# Reading a minibinder's interface with a DUF4276 family protein

The surface this minibinder covers spans strands, a short helical stretch and a loop of its target, a DUF4276 family protein from Sphingomonadaceae. Several arginines lie there, alongside aromatic and other uncharged side chains.

Target sequence: MSKVLLFGEGPNDVGRRTWSKRHDDFVTSDGWLQPMVRRLRGSEGSEDGARLRELTILPRRGVRPLQGLALKAQIAKLRAESEGYAAVVVATDADSIDPAVHASKLAEIQAGFDAISNRVVSVACVPMATSEAWLLADHEAWAALGAADFSEMPRRPEECWGRPHDPVSHHPKMMFGRVCDANDIGDHSDTRAALAEVSSFDEMERKLPVSFPPFRDAAGAI

Starting binder, 65 residues: QDLDADEFGSLLYYLAYQYKKAKSKKEKKKYLKIFKKVLKRFLKNYPEDDDFEEFEVYKKYMKNN

Predicted complex (target, then binder):
């Protein structure tokens, strides 16, 4: 019935568009956002993914484009209205284990939504420190995917941080990859979508007390 | 040239959108030509960007329409 527009940073969040010869059209795979919003929302409908970088307004040559979460949130809410969406989600990683950074990004997105006076239900999503930390919360979800080795799973995923691209760091992307490797599970957007389909939200709240509850609470209004 | 990865991506999405909106073959060909040039520079500067494959799909779509 109602359509929701989901903005994420990359294909792990919102999937990829691919050409389908069968449908003679683009089809979109899921990232983790589609199943998670589908399970959390209070209404039935569909979930369409898009990329946050679509929301950057390019100025004239020689001037840097306008950037900022508040501006992106304003544009997202306006676009959702113009394209007939009942709701919009803007998702971005905190990229920090500091709860004040998480709160600041959440407030910036919310300020952008509040500046637009329309009926689109608007939800901010700021995983701390990244979305991979959220997907590491529920070991039973990993077990449902066939995992048997949990030695690399963190006890407190929101406290995981380190250098990206360093294979031994505690950056959530690297930890996610190590859990995948230890269990012969692919480190793909499909795995992220599958974990989002089966993860317990009560367990996520228990393991992710800073960043998950605000999103869970807000998503109920969709 | 000298755009960061987000600026390149945003420009490519904008060009694809303008191509879809264009009402004449002449305008569509103009946006496709620019899209191909920008995509070539994007891939040269940021070969590991997550959006590479998606933009290649957009290029194929625009060539076929």

Every structure and outcome here is computed, and no affinity has been measured. Each variant is made from, and compared with, the parent sequence, meaning the best design so far.

## 1. D6K and E53Q

Verdict on D6K with E53Q?

Prediction: detrimental, and no reliable binding pose emerges. In the parent, the binder's Asp6, in helix 1, forms a salt bridge with target Arg53, while its Glu53, in helix 3, only grazes target Arg16. Setting lysine against arginine is a plausible cause, but this pair cannot separate the two changes.

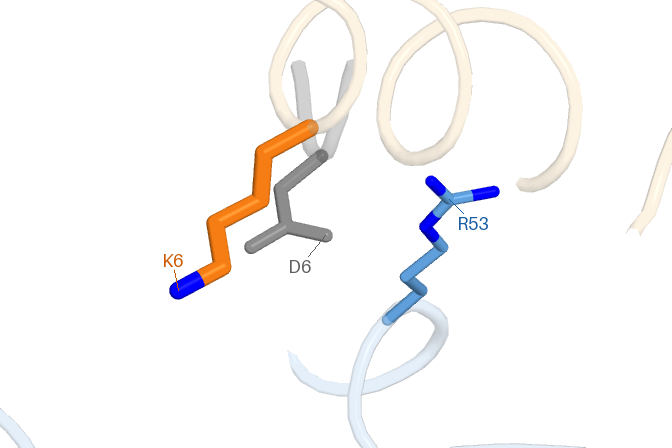
D6K near target Arg53, with the old side chain gray, the new one orange and the target's residues blue. In every panel, a dashed line is a polar contact in that particular model; the description keeps to bonds found in a majority of the models.

## 2. A5L and S10A

Does the variant with A5L and S10A gain or lose predicted affinity?

Prediction: it loses affinity, and its placement becomes uncertain. In helix 1, the parent's Ala5 hardly reaches target Arg53, whereas Ser10 rests against target Thr56 and hydrogen-bonds to the backbone of both. Either the missing hydroxyl or the bulkier leucine could be responsible.

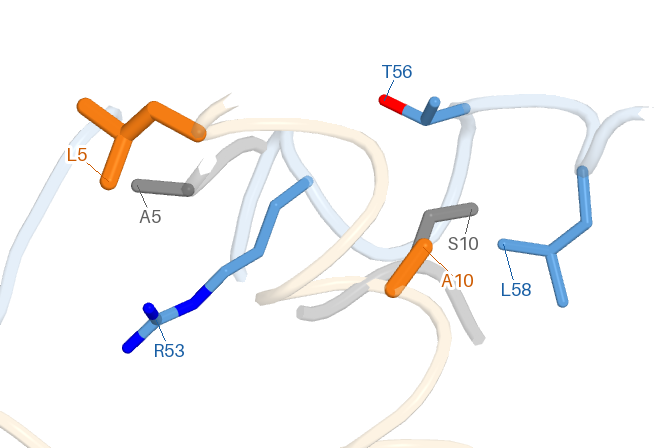
S10A and A5L with target Arg53, Thr56 and Leu58.

## 3. E54D and N64E

Would E54D with N64E strengthen the binder's modelled grip?

Prediction: yes, it strengthens binding. In helix 3, the binder's Glu54 lies against target Arg17 and pairs with target Arg51. The shorter Asp54 keeps that salt bridge and adds another to target Arg16, which binder Glu53 now also leans on. Binder position 64 has no steady contact before or after. The extra bridge is an attractive explanation, though neither change is tested alone. Both enter the parent sequence.

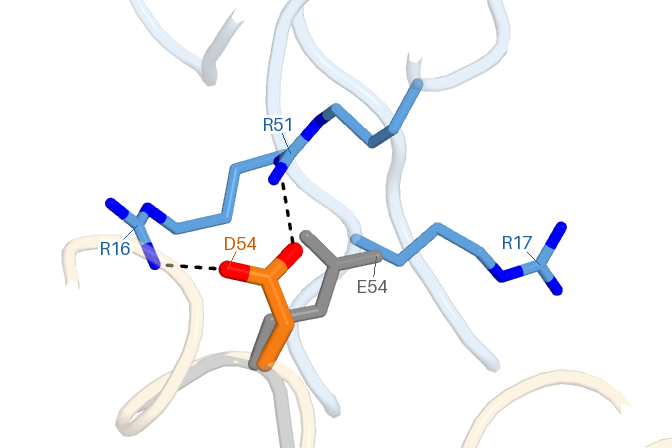
E54D among target Arg16, Arg17 and Arg51.

## 4. D50S

Is D50S expected to improve or spoil binding?

Prediction: it spoils it badly, leaving no trustworthy pose. The binder's Asp50, in the loop before helix 3, hydrogen-bonds through its backbone to target Arg16. Serine has the same backbone, so that bond alone cannot explain the loss. Perhaps the carboxylate shapes the loop or complements the positive surface.

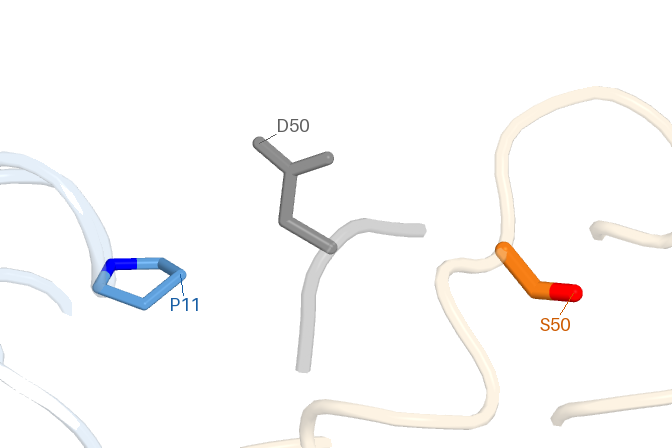
D50S, laid onto the parent's pose, near target Pro11.

## 5. D6F

What is the verdict on D6F?

Prediction: strongly detrimental. The binder's Asp6 sits against target Arg53 and Thr56 and forms a salt bridge with the arginine. With phenylalanine, the complex has no convincing arrangement. The ring offers no negative charge and may be too large here.

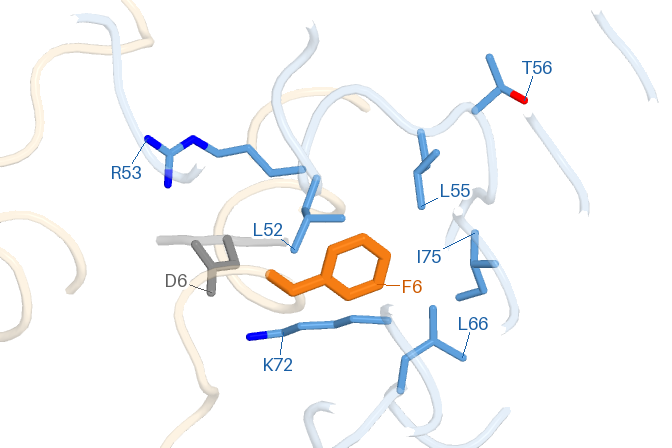
D6F with nearby target residues, including Arg53, Thr56 and Lys72.

## 6. E48D

Tell me whether the E48D variant gains or loses predicted affinity.

Prediction: it gains a great deal. Neither glutamate nor aspartate at this binder loop position touches the target steadily. The only addition is far along the chain, a hydrogen bond from the backbone of binder Asp2 to target Arg64. The contacts do not explain so large a gain, though the shorter side chain might settle the loop. E48D is carried forward.

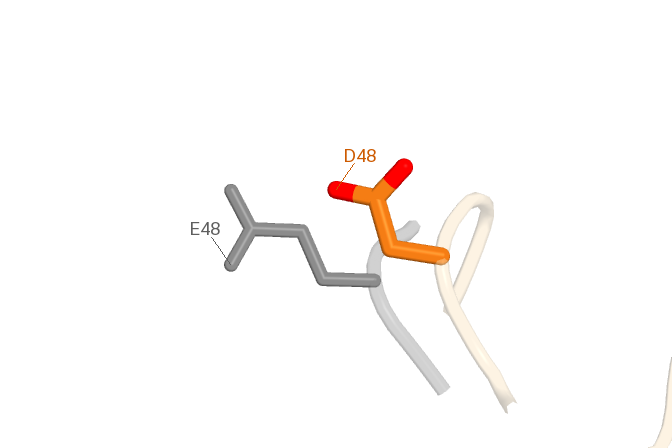
E48D, with no target residue close enough to be drawn.

## 7. S10E

Would S10E tighten the modelled hold on the target?

Prediction: no, it weakens the hold. The binder's Ser10 hydrogen-bonds to the backbone of target Thr56. Glutamate gives that up and reaches further across the target, touching Arg53, Thr56 and Pro65, hydrogen-bonding to Gln67 and pairing with Lys72. Meanwhile binder Asp6 stops packing against target Arg53 and Thr56, and binder Leu3 moves from target Pro59 to Arg64. The longer side chain seems to unseat helix 1 despite its new contacts.

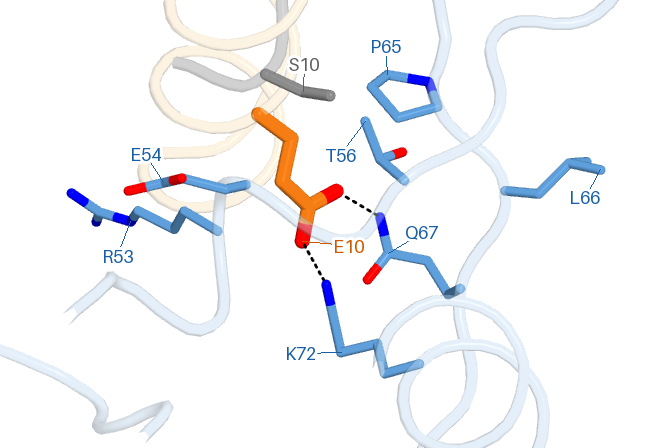
S10E with surrounding target residues, including Thr56, Gln67 and Lys72.

## 8. D51N

Does D51N tend to help or harm predicted binding?

Prediction: it tends to harm it. The binder's Asp51, in helix 3, forms salt bridges with target Arg51 and Arg53. Asparagine hydrogen-bonds to Arg53 and the backbone of target Glu9, but makes neither bridge, and binder Leu3 and Asp6 lose packing. Since the two side chains are similar in shape, charge is probably what matters.

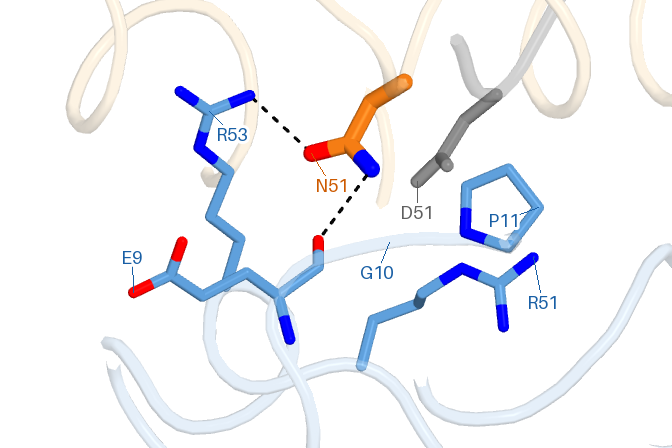
D51N near target Glu9, Arg51 and Arg53.

## 9. V57S

Your verdict on V57S?

Prediction: beneficial. In helix 3, the binder's Val57 rests on target Thr18. Serine instead hydrogen-bonds to the backbone of target Trp19. That tryptophan also gains a hydrogen bond from binder Glu64 and packing from binder Asn65. A small hydroxyl appears to suit this strand's available backbone, perhaps letting the binder's end draw closer. V57S joins the parent sequence.

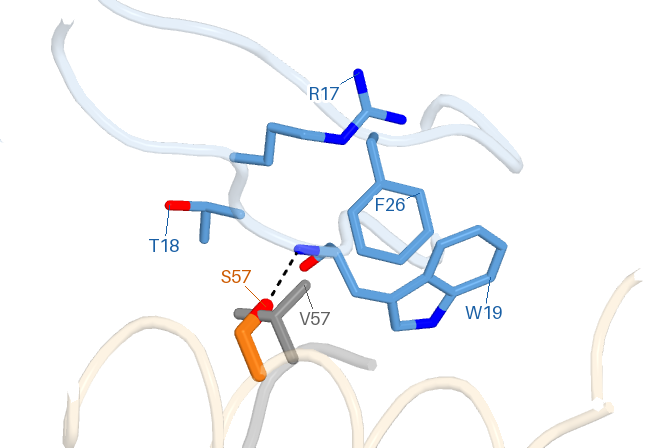
V57S beside target Arg17, Thr18, Trp19 and Phe26.

## 10. A16Y and Y17F

With A16Y and Y17F together, does predicted affinity rise or fall?

Prediction: it falls sharply, and no dependable pose is found. Neither Ala16 nor Tyr17, in the binder's helix 1, has a steady target contact in the parent, so lost contacts at these positions offer no explanation. Added bulk at 16 or the missing hydroxyl at 17 might disturb the binder itself.

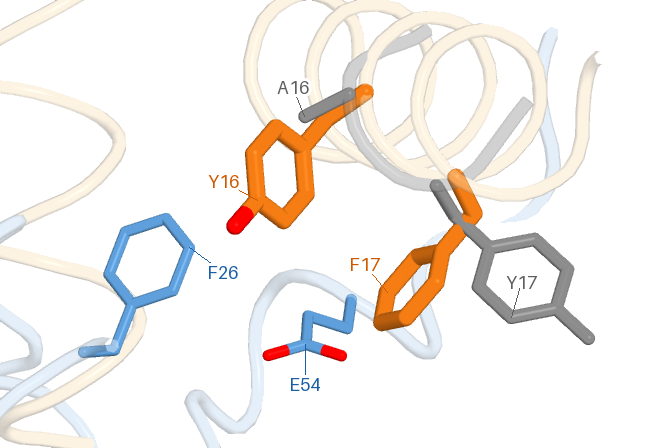
Y17F and A16Y, laid onto the parent's pose, with target Phe26 and Glu54.

## 11. Y13F

Would Y13F strengthen binding in the model?

Prediction: no, binding stays roughly where it was. In the binder's helix 1, either ring lies against target Arg51, Arg53 and Glu54. The hydroxyl therefore seems dispensable. The parent keeps Tyr13.

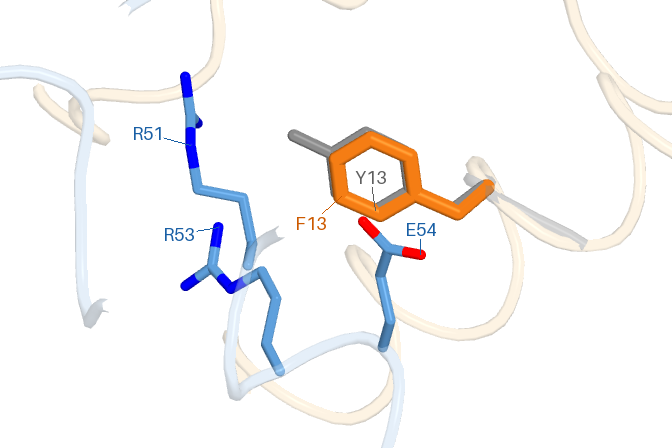
Y13F against target Arg51, Arg53 and Glu54.

## 12. A16Y

Is A16Y on its own expected to improve or spoil binding?

Prediction: it spoils it severely, again without a credible pose. This change is thus enough to reproduce the setback of variant 10, while the effect of Y17F alone remains unknown. The binder's Ala16 makes no steady target contact, but it may occupy a space too tight for a ring.

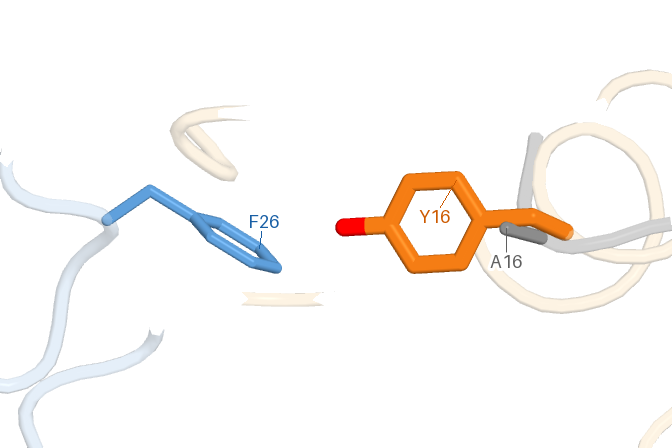
A16Y, laid onto the parent's pose, near target Phe26.

## 13. D54F

And the verdict on D54F?

Prediction: highly detrimental. The binder's Asp54 bridges target Arg16 and Arg51, whereas phenylalanine merely lies against target Arg17. Binder Leu3 and Asp6 lose packing too. Both acids tried at this position pair with Arg51, suggesting that a ring is a poor trade for their charge.

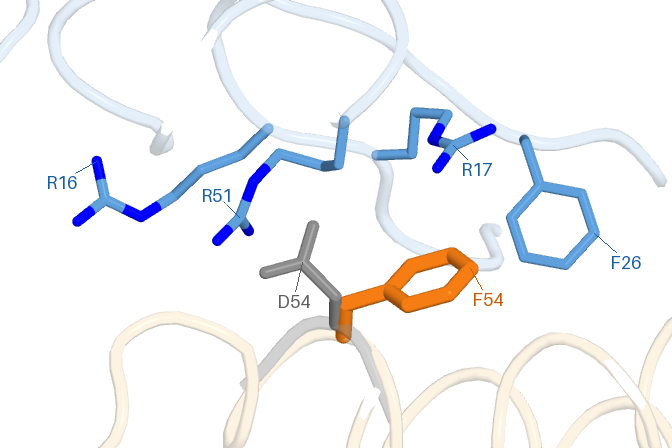
D54F with target Arg16, Arg17, Phe26 and Arg51.

## 14. D51L

Does the D51L variant gain or lose computed affinity?

Prediction: it loses heavily. Leucine touches target Pro11, Arg51 and Arg53, but forfeits both salt bridges of the binder's Asp51. Binder Asp50 also lets go of target Pro11 and Arg16, and binder Glu53 stops packing against Arg16. As with asparagine, removing the charge appears costly, and leucine cannot even offer side-chain hydrogen bonds.

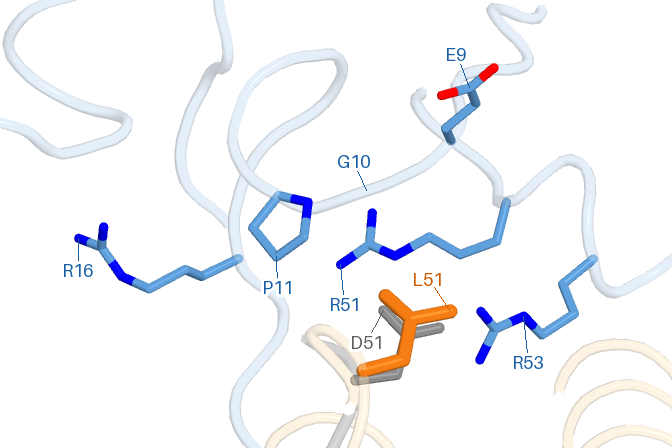
D51L with nearby target residues, including Pro11, Arg16, Arg51 and Arg53.

## 15. D6K

Would D6K alone strengthen the modelled grip?

Prediction: no, it weakens the grip greatly. The binder's Asp6 pairs with target Arg53 and packs against Thr56, while lysine scarcely brushes the arginine. Nearby contacts rearrange: binder Asp2, Leu3 and Ser10 lose their links to target Arg64, Pro59 and the Thr56 backbone, respectively, and new contacts elsewhere do not compensate. Together with D6F and variant 1, this suggests that position 6 needs its negative charge.

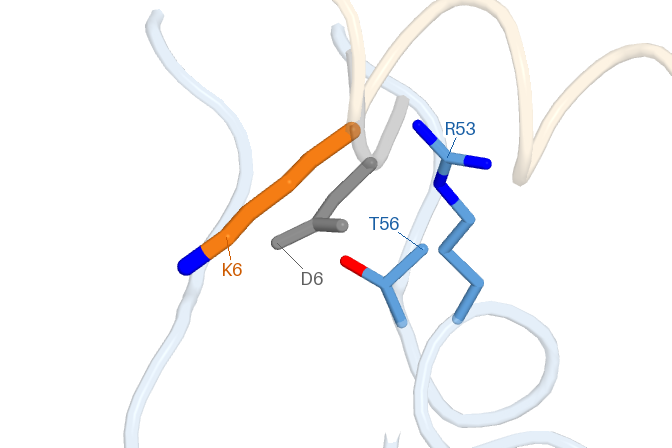
D6K near target Arg53 and Thr56.

## What this target wants

The best design is variant 9, carrying E48D, E54D, V57S and N64E. It is predicted to bind far better than the starting binder, with a confidently modelled interface.

Final sequence: QDLDADEFGSLLYYLAYQYKKAKSKKEKKKYLKIFKKVLKRFLKNYPDDDDFEDFESYKKYMKEN

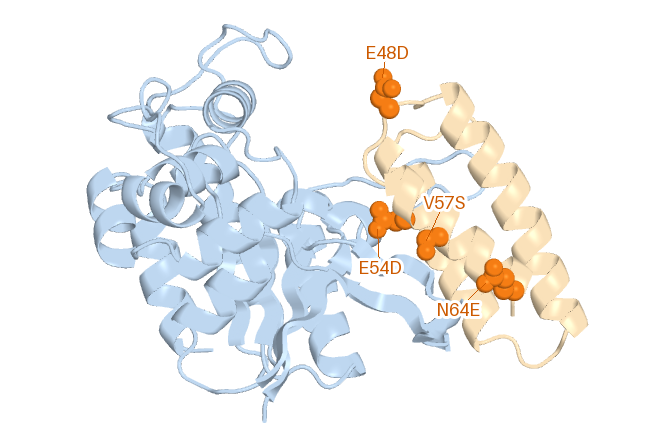
The final complex, with the target pale blue, the binder pale orange and the side chains that differ from the start as orange spheres.

Above all, the predictions favor acidic side chains facing the target's arginines: binder Asp6 at Arg53, Asp51 between Arg51 and Arg53, and Asp54 between Arg16 and Arg51. They also favor aspartate at binder loop positions 48 and 50, for less evident reasons.

Small hydroxyls at binder positions 10 and 57 suit the target backbone at Thr56 and Trp19. Binder position 13 accepts tyrosine or phenylalanine. The binder's Leu11 covers target Leu58, and its Tyr58 and Tyr61 cover target Phe26, although these positions are never varied.

The predictions argue against neutralizing or reversing the key acids, putting glutamate at binder position 10, or placing a large ring at position 16. New contacts, even a salt bridge, may not repay the ones they displace.